Side-chain changes in a nanobody designed against a carrier domain

The target is a carrier domain-containing protein from Alkalilimnicola ehrlichii.

Target sequence: MYVAPRNPTEERIAALWQELLNVEKVGVYDNFFQVGGNSLIASRLLYRIHDVFEVELPLSQLFEATTVAAIAEMVEEQILREVDALSEHEAEALVD

Starting nanobody, numbered sequentially along the chain: EVQLVESGGGLVQAGGSLRLSCVASGIISYIYSPAWYRQPPGNERDWVATIIFYIPREADSVKGRFTVSRDNAKNTLYLQMNSLEPEDTATYYCWDRRNHIWGQGTLVTVSS

A model of the two together, with the target as the first chain:
Amino acid sequence: MYVAPRNPTEERIAALWQELLNVEKVGVYDNFFQVGGNSLIASRLLYRIHDVFEVELPLSQLFEATTVAAIAEMVEEQILREVDALSEHEAEALVD
Amino acid sequence: EVQLVESGGGLVQAGGSLRLSCVASGIISYIYSPAWYRQPPGNERDWVATIIFYIPREADSVKGRFTVSRDNAKNTLYLQMNSLEPEDTATYYCWDRRNHIWGQGTLVTVSS
């Protein structure tokens, strides 16, 4: 059943899927590999996620989280870790 | 070339409010993992607030009084400062993590 993106993170990830898979609609519980995804497209998706959200995720986690919803949760968790790290460091650490 | 330009600083009385803006100029780009810092007179730059994607975080010393936000359509980062105190007096800088670029700063003076 189609479930539309529910937050900005899901919206952006769904848009990346639409672009990379050349499909008009992506539900947040659609399985990446069942809608045309493969390992090459997954690698491209990972690169785009790192660029758009400015976080790093291991490729192995992407293979375990095969839906927009699961990926969005992982991305938001990583963003929160990055934000917490910045709040704990002084300005000189950020220029490195 | 990308430049960051802060604006909105000025002289305000304690308890007042100011809204700072940081606009990226020159090349059309996003302000990547932006943050606000401030440098009180004679002191080091201190982190004030960060927003990554749409997830904001503010320093405990300003939490509840300052709110960071962004408008990607205008390539602009904002800092809404409420309930200002004399201790908030500082030059406020925005920072772009991707390019490691600071703005020139905007001075905020809070009088008692």
């Amino acid at each position: 059943m189609y479930v539309a993106p529910r937050n900005p993170t899901e919206e952006r990830i769904a848009a990346l899927w639409q672009e990379l898979l050349n499909v008009e609609k992506v539900g947040v519980y659609d399985n990446f590999f069942q809608v045309g995804g493969n390992s090459l497209i997954a690698s491209r998706l990972l690169y785009r996620i790192h660029d758009v959200f400015e976080v790093e995720l291991p490729l192995s986690q992407l293979f375990e989280a095969t839906t927009v919803a699961a990926i969005a949760e992982m991305v938001e968790e990583q963003i929160l870790r990055e934000v917490d790290a910045l709040s704990e460091h002084e300005a000189e650490a950020l220029v490195d | 070339e990308v430049q960051l330009v802060e604006s909105g600083g000025g002289l305000v009385q304690a308890g007042g409010s100011l809204r700072l803006s940081c606009v990226a100029s020159g090349i059309i780009s996003y302000i990547y993992s932006p943050a606000w810092y401030r440098q009180p007179p004679g002191n080091e730059r201190d982190w004030v607030a960060t927003i990554i994607f749409y997830i904001p975080r503010e320093a405990d010393s300003v939490k509840g009084r300052f709110t960071v936000s962004r408008d990607n359509a205008k390539n602009t980062l904002y800092l809404q400062m409420n309930s200002l105190e004399p201790e908030d007096t500082a030059t406020y800088y925005c920072w772009d993590r991707r390019n490691h670029i600071w703005g020139q700063g905007t001075l905020v003076t809070v009088s008692s």

All structures and effects on binding described here come from computational prediction, not from experiment.

The first variant changes isoleucine 55 to phenylalanine in the nanobody's CDR2, and its predicted affinity is higher than that of the starting design. Ile55 rests against the target's Glu76 and Ile79, and the ring keeps both while also reaching Leu80, probably covering more of this helix's nonpolar surface. Elsewhere, the binder's Tyr32 gains a hydrogen bond to target Asp51, while its Tyr54 leaves Pro8 and its Arg97 leaves Glu82. This variant becomes the reference, the best design so far, on which further changes are made and judged.

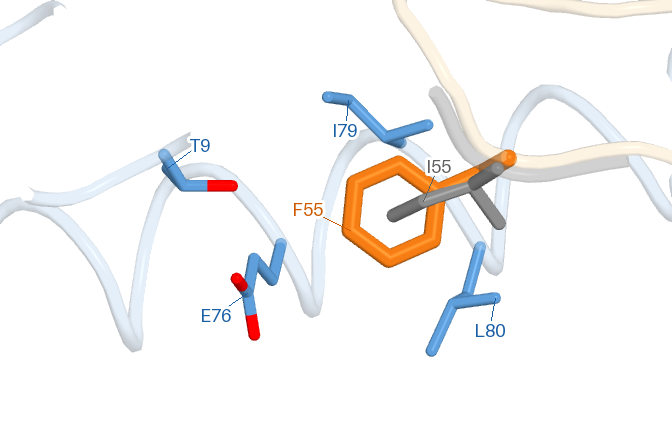
Isoleucine 55 to phenylalanine near target Glu76, Ile79 and Leu80, with the old side chain gray, the new one orange and target residues blue. Throughout, dashed lines are the polar contacts of just the one model drawn; the discussion ignores those that don't recur across predictions.

Changing tyrosine 32 to asparagine and serine 33 to alanine, both in CDR1, gives a much lower predicted affinity. In the reference, Tyr32 hydrogen bonds to target Asp51 and lies against Glu54, which Ser33 holds through side-chain and backbone hydrogen bonds. The variant cannot be placed reliably on the target. Losing the serine hydroxyl may matter, but the two changes cannot be separated here.

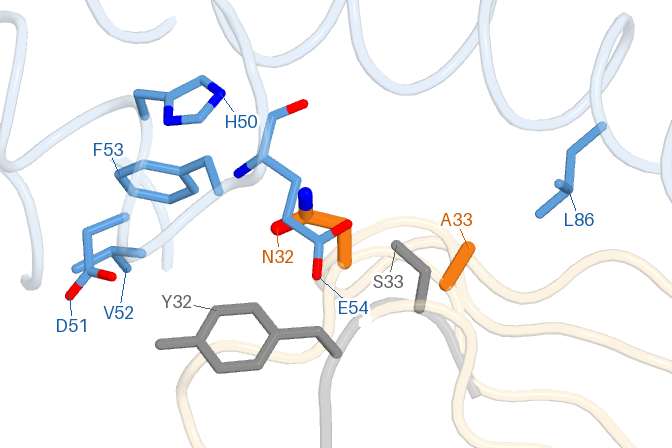
Tyrosine 32 to asparagine and serine 33 to alanine, overlaid on the reference pose near target Asp51 and Glu54.

With threonine 50 changed to valine in CDR2, the nanobody is expected to be a weaker binder. Thr50 sits against target Leu86, whereas valine only grazes Leu80 and Val83 in a different binding arrangement. The contacts do not explain why swapping a hydroxyl for a methyl group has this effect.

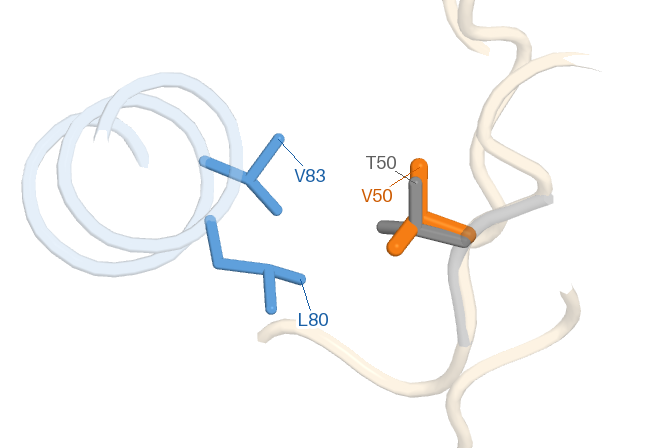
Threonine 50 to valine near target Leu80 and Val83, with the reference overlaid on the new pose.

The next variant combines threonine 50 to valine with arginine 98 to lysine in CDR3, and predicted affinity is far lower. The reference's Arg98 forms a salt bridge with target Asp51, but the variant has no dependable pose. Since valine alone costs less, lysine probably adds to the loss, perhaps because its single amino group cannot reproduce arginine's hydrogen bonds.

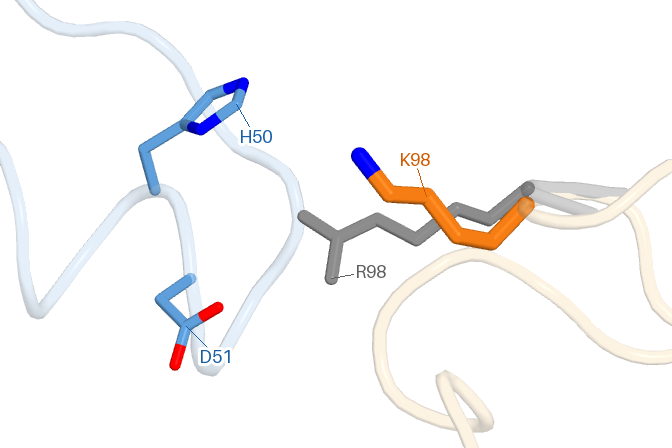
Arginine 98 to lysine, overlaid on the reference pose near target His50 and Asp51.

Tyrosine 32 to aspartate yields what is expected to be a much weaker binder. The change puts a negative charge where tyrosine meets the target's Asp51 and Glu54. No credible complex emerges, and repulsion between the carboxylates is a likely reason.

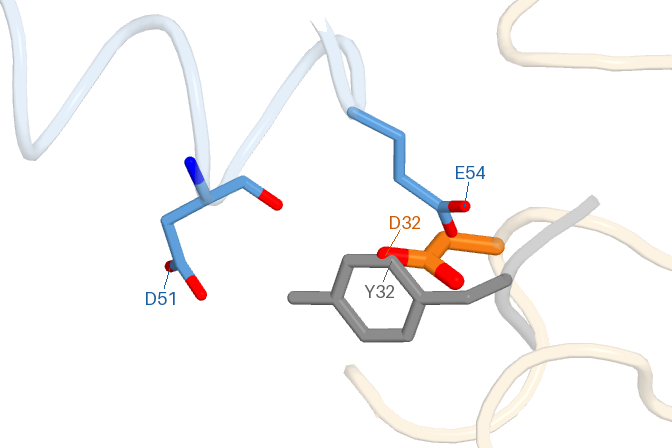
Tyrosine 32 to aspartate, overlaid on the reference pose near target Asp51 and Glu54.

When tyrosine 30 is changed to proline in CDR1, predicted affinity is lower. Tyr30 only brushes target Val52, and proline makes no lasting contact. The nanobody shifts and, despite new contacts with target Pro8, Glu82 and Glu90, loses the hydrogen bond from Tyr32 to Asp51 and the backbone bond from Ser33 to Glu54. Proline's constrained backbone may disturb these neighbors in the loop.

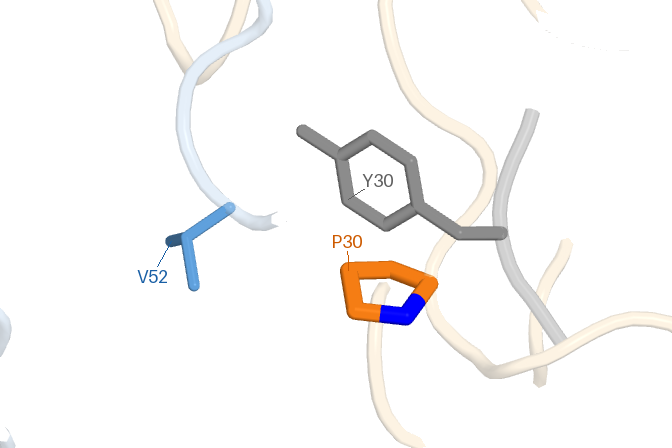
Tyrosine 30 to proline beside target Val52.

A variant changing arginine 98 to histidine is expected to be a weaker binder. The salt bridge with target Asp51 gives way to packing and a hydrogen bond with Glu54. The pose moves, adding contacts with target Glu76 and Val83 but breaking hydrogen bonds from the binder's Tyr32 and Ser33. Histidine is shorter and mostly neutral, so it plausibly anchors this acidic patch less well.

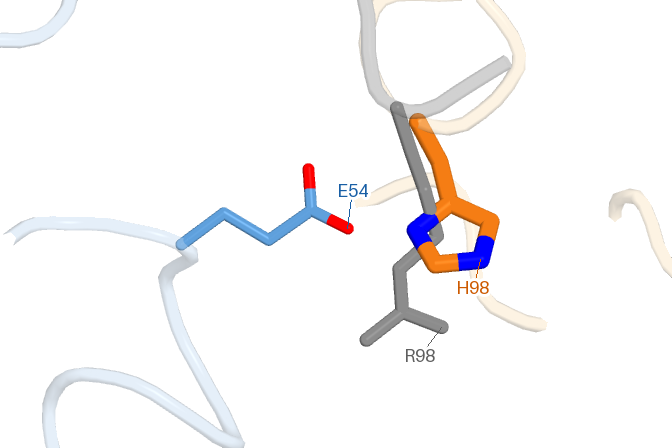
Arginine 98 to histidine near target Glu54, with the reference overlaid on the new pose.

Predicted affinity for arginine 97 to asparagine, in CDR3, is much lower. The reference's Arg97 forms a salt bridge with target Glu54, and without it the placement of the nanobody is uncertain. A short, neutral amide presumably lacks the reach and charge that this acidic region calls for.

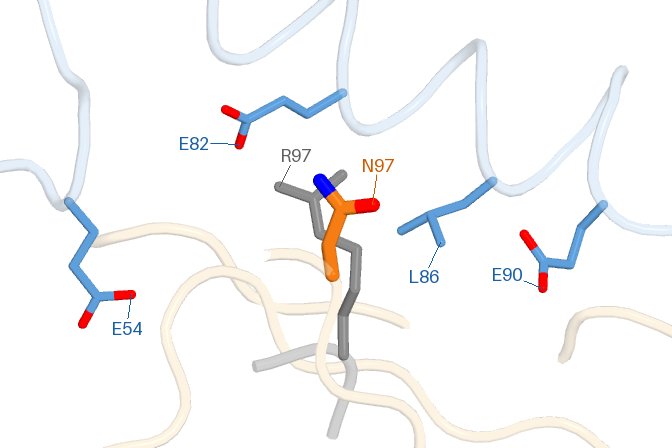
Arginine 97 to asparagine, shown with target Glu54, Glu82, Leu86 and Glu90.

Serine 33 to tryptophan, together with phenylalanine 53 to methionine in CDR2, is expected to make a far weaker binder. In the reference, Ser33 hydrogen bonds to target Glu54, and the binder's Phe53 lies against Pro8, Thr9 and the target's own Phe53. No reliable pose remains. Crowding at position 33 or loss of the ring at position 53 could each be responsible.

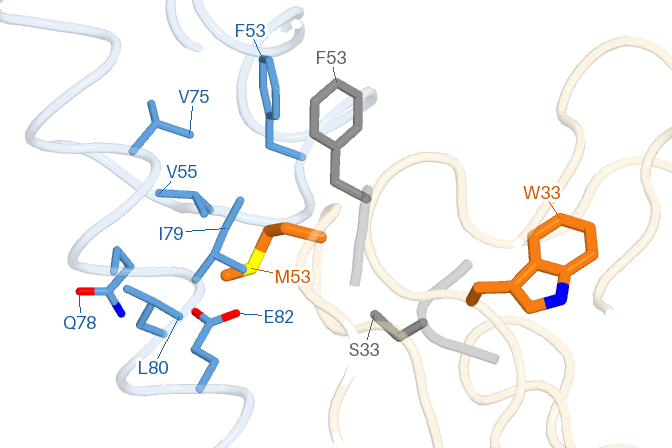
Serine 33 to tryptophan and phenylalanine 53 to methionine, overlaid on the reference pose near target Phe53, Ile79 and Glu82.

Changing phenylalanine 55 to arginine lowers predicted affinity. The nanobody binds in another arrangement, where arginine forms a salt bridge with target Glu76 and touches Asn7 and Pro8, abandoning Ile79 and Leu80. The charge pair apparently does not make up for the lost hydrophobic packing.

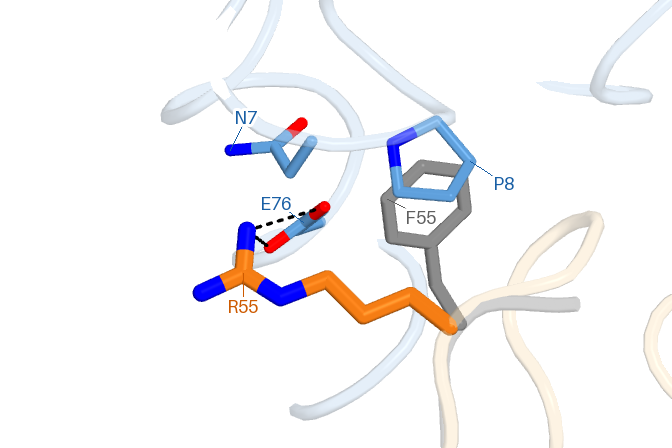
Phenylalanine 55 to arginine near target Asn7, Pro8 and Glu76, with the reference overlaid on the new pose.

With arginine 57 changed to asparagine in CDR2 and arginine 97 to tyrosine, the nanobody is expected to be a much weaker binder. The reference's Arg57 rests on target Val83 and its Arg97 pairs with Glu54, but the variant finds no convincing pose. Two positive charges disappear opposite an acidic target, and this variant cannot show which matters more.

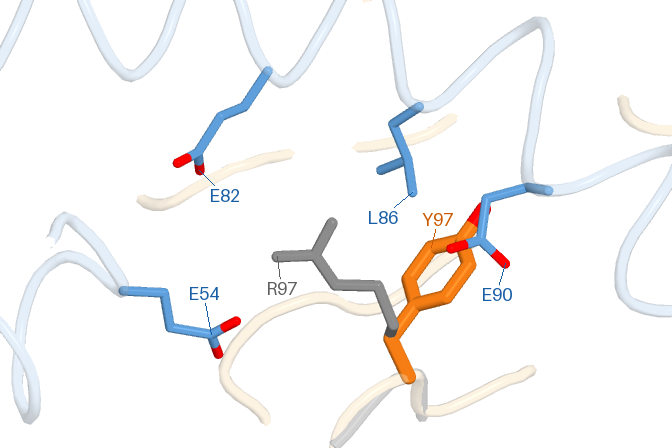
Arginine 97 to tyrosine, overlaid on the reference pose near target Glu54 and Glu82.

For arginine 97 to tyrosine alone, predicted affinity is far lower. The salt bridge to target Glu54 is impossible and the pose is again uncertain, so this change could by itself account for the preceding result. With both a small and a large neutral residue faring badly, positive charge seems to be what this position needs.

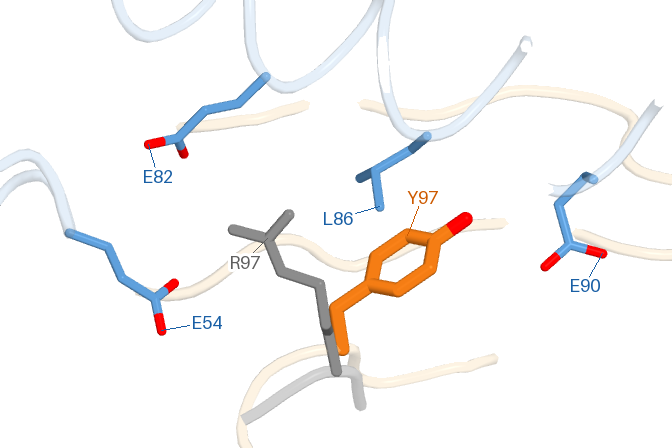
Arginine 97 to tyrosine, shown with target Glu54, Glu82, Leu86 and Glu90.

Tyrosine 32 to asparagine, paired with phenylalanine 53 to tryptophan, is expected to give a stronger binder. Asn32 gives up tyrosine's bonds to target Asp51 and hydrogen bonds to Glu54 instead. Trp53 keeps contact with target Phe53, trades Pro8 for Arg12 and Ile79, and hydrogen bonds to Thr9, as suits a larger ring with an NH donor. The binder's Tyr30 and Tyr54 settle against Val52 and Pro8, while Ser33 loses its backbone bond to Glu54. Neither change can be credited alone, though asparagine is evidently tolerated here, with Ser33 retained. Both are carried into the new reference.

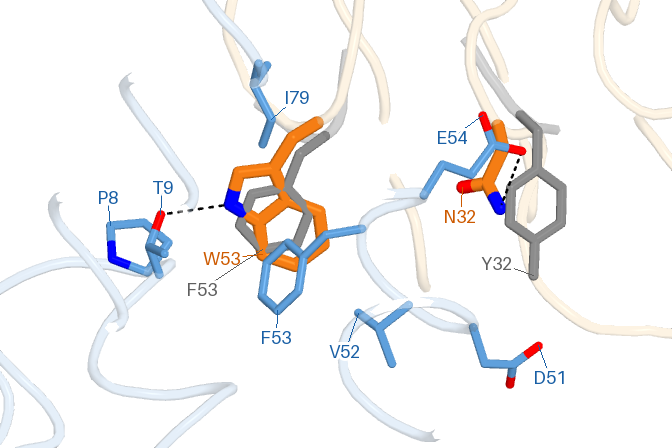
Tyrosine 32 to asparagine and phenylalanine 53 to tryptophan near target Thr9, Phe53, Glu54 and Ile79.

Threonine 50 to tryptophan leaves predicted affinity about the same. Threonine has only marginal contact with target Leu86 in this reference, while tryptophan lies against Leu86 and Leu94. That gain may be offset as the binder's Tyr30 leaves Val52 and its Asp60, though gaining a backbone hydrogen bond, comes close to the like charge of Glu88. The reference keeps threonine.

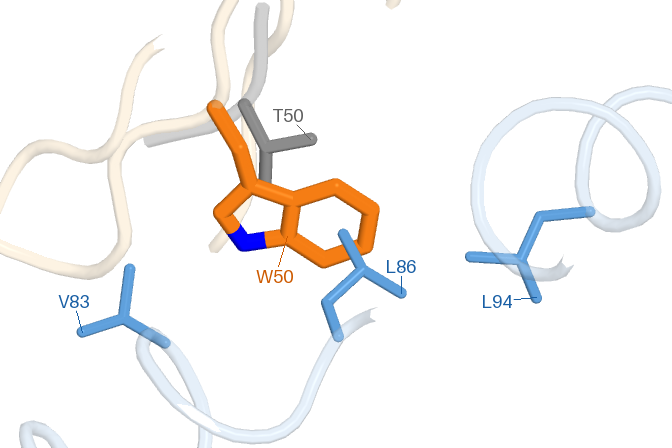
Threonine 50 to tryptophan near target Val83, Leu86 and Leu94.

The variant changing tyrosine 54 to aspartate in CDR2 is expected to be a weaker binder. Tyrosine lies against target Pro8, which aspartate scarcely reaches. Aromatic rings pack well on proline, and a small charged group is probably a poor substitute.

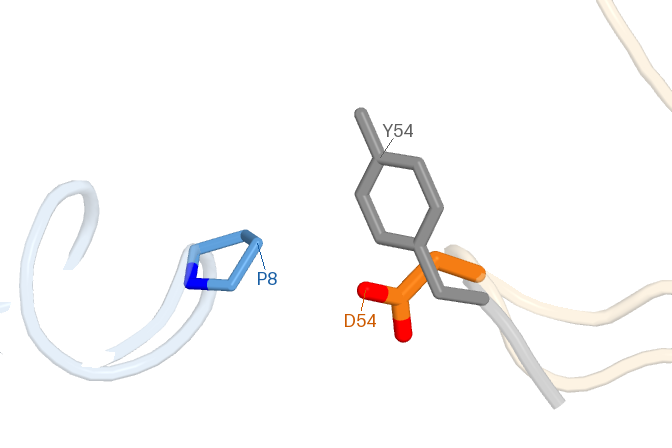
Tyrosine 54 to aspartate beside target Pro8.

Returning from phenylalanine 55 to isoleucine makes predicted affinity much lower. Both side chains touch target Glu76, Ile79 and Leu80, so the contacts alone do not explain the loss. The result does agree with the earlier preference for phenylalanine, whose flat ring may fit the helix more closely.

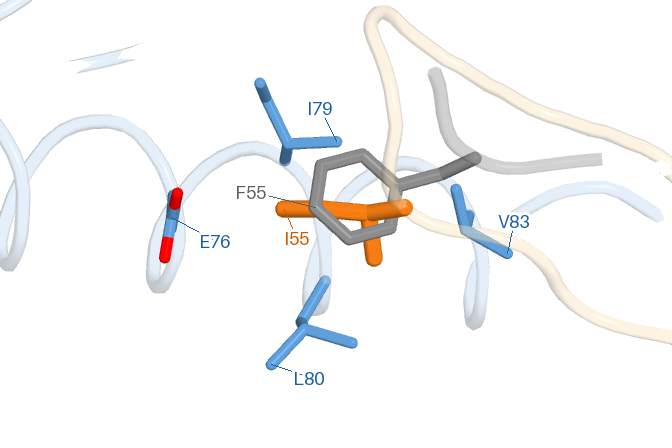
Phenylalanine 55 to isoleucine near target Glu76, Ile79 and Leu80.

Changing arginine 57 to lysine is expected to produce a much stronger binder. Arginine rests on target Val83 and forms a salt bridge with Asp84. Lysine gives up that bridge, packs against Val83 and Leu86, and hydrogen bonds to the backbone of Val83, Asp84 and Leu86. Its compact amino group appears to suit the carbonyls exposed where the helix turns into a loop. This variant becomes the reference.

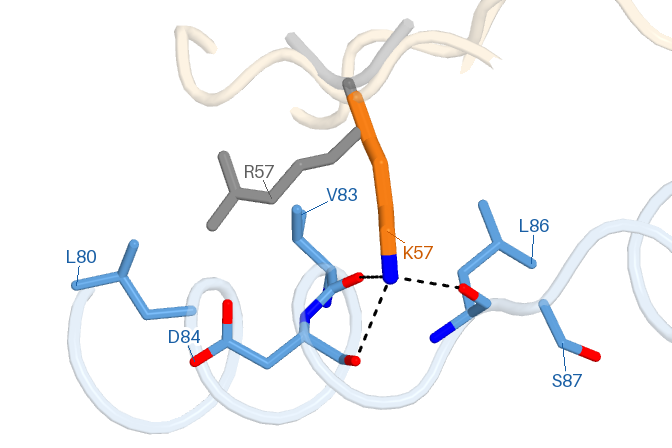
Arginine 57 to lysine near target Val83, Asp84 and Leu86.

That variant is the best design overall, carrying Asn32, Trp53, Phe55 and Lys57. Its interface is modelled with confidence, and its predicted affinity is far higher than that of the starting nanobody.

Final sequence: EVQLVESGGGLVQAGGSLRLSCVASGIISYINSPAWYRQPPGNERDWVATIIWYFPKEADSVKGRFTVSRDNAKNTLYLQMNSLEPEDTATYYCWDRRNHIWGQGTLVTVSS

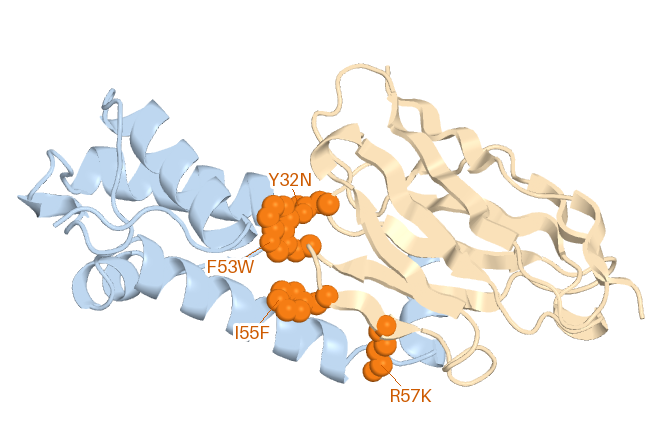
The final complex, with the target pale blue, the nanobody pale orange and side chains that differ from the start as orange spheres.

For this target, the predictions favor aromatic residues in the binder's CDR2: Trp53 among target Thr9, Arg12, Phe53 and Ile79, Tyr54 on Pro8, and Phe55 on Ile79 and Leu80. They favor lysine at binder position 57, against the target backbone at Val83, Asp84 and Leu86. The target's acidic Asp51, Glu54 and Glu82 are best met by arginines at 97 and 98, with neutral hydrogen bond donors at 32 and 33. The binder's Tyr37, Trp47, Ile52 and Trp95 add packing between target Ile79 and Val95, although no variant tests them.

The predictions disfavor aspartate at binder positions 32 and 54, proline at 30, isoleucine or arginine at 55, and loss of either CDR3 arginine. Position 50 gains nothing from tryptophan and does worse with valine. Ser33 is safest left in place, although it is only ever changed alongside another residue.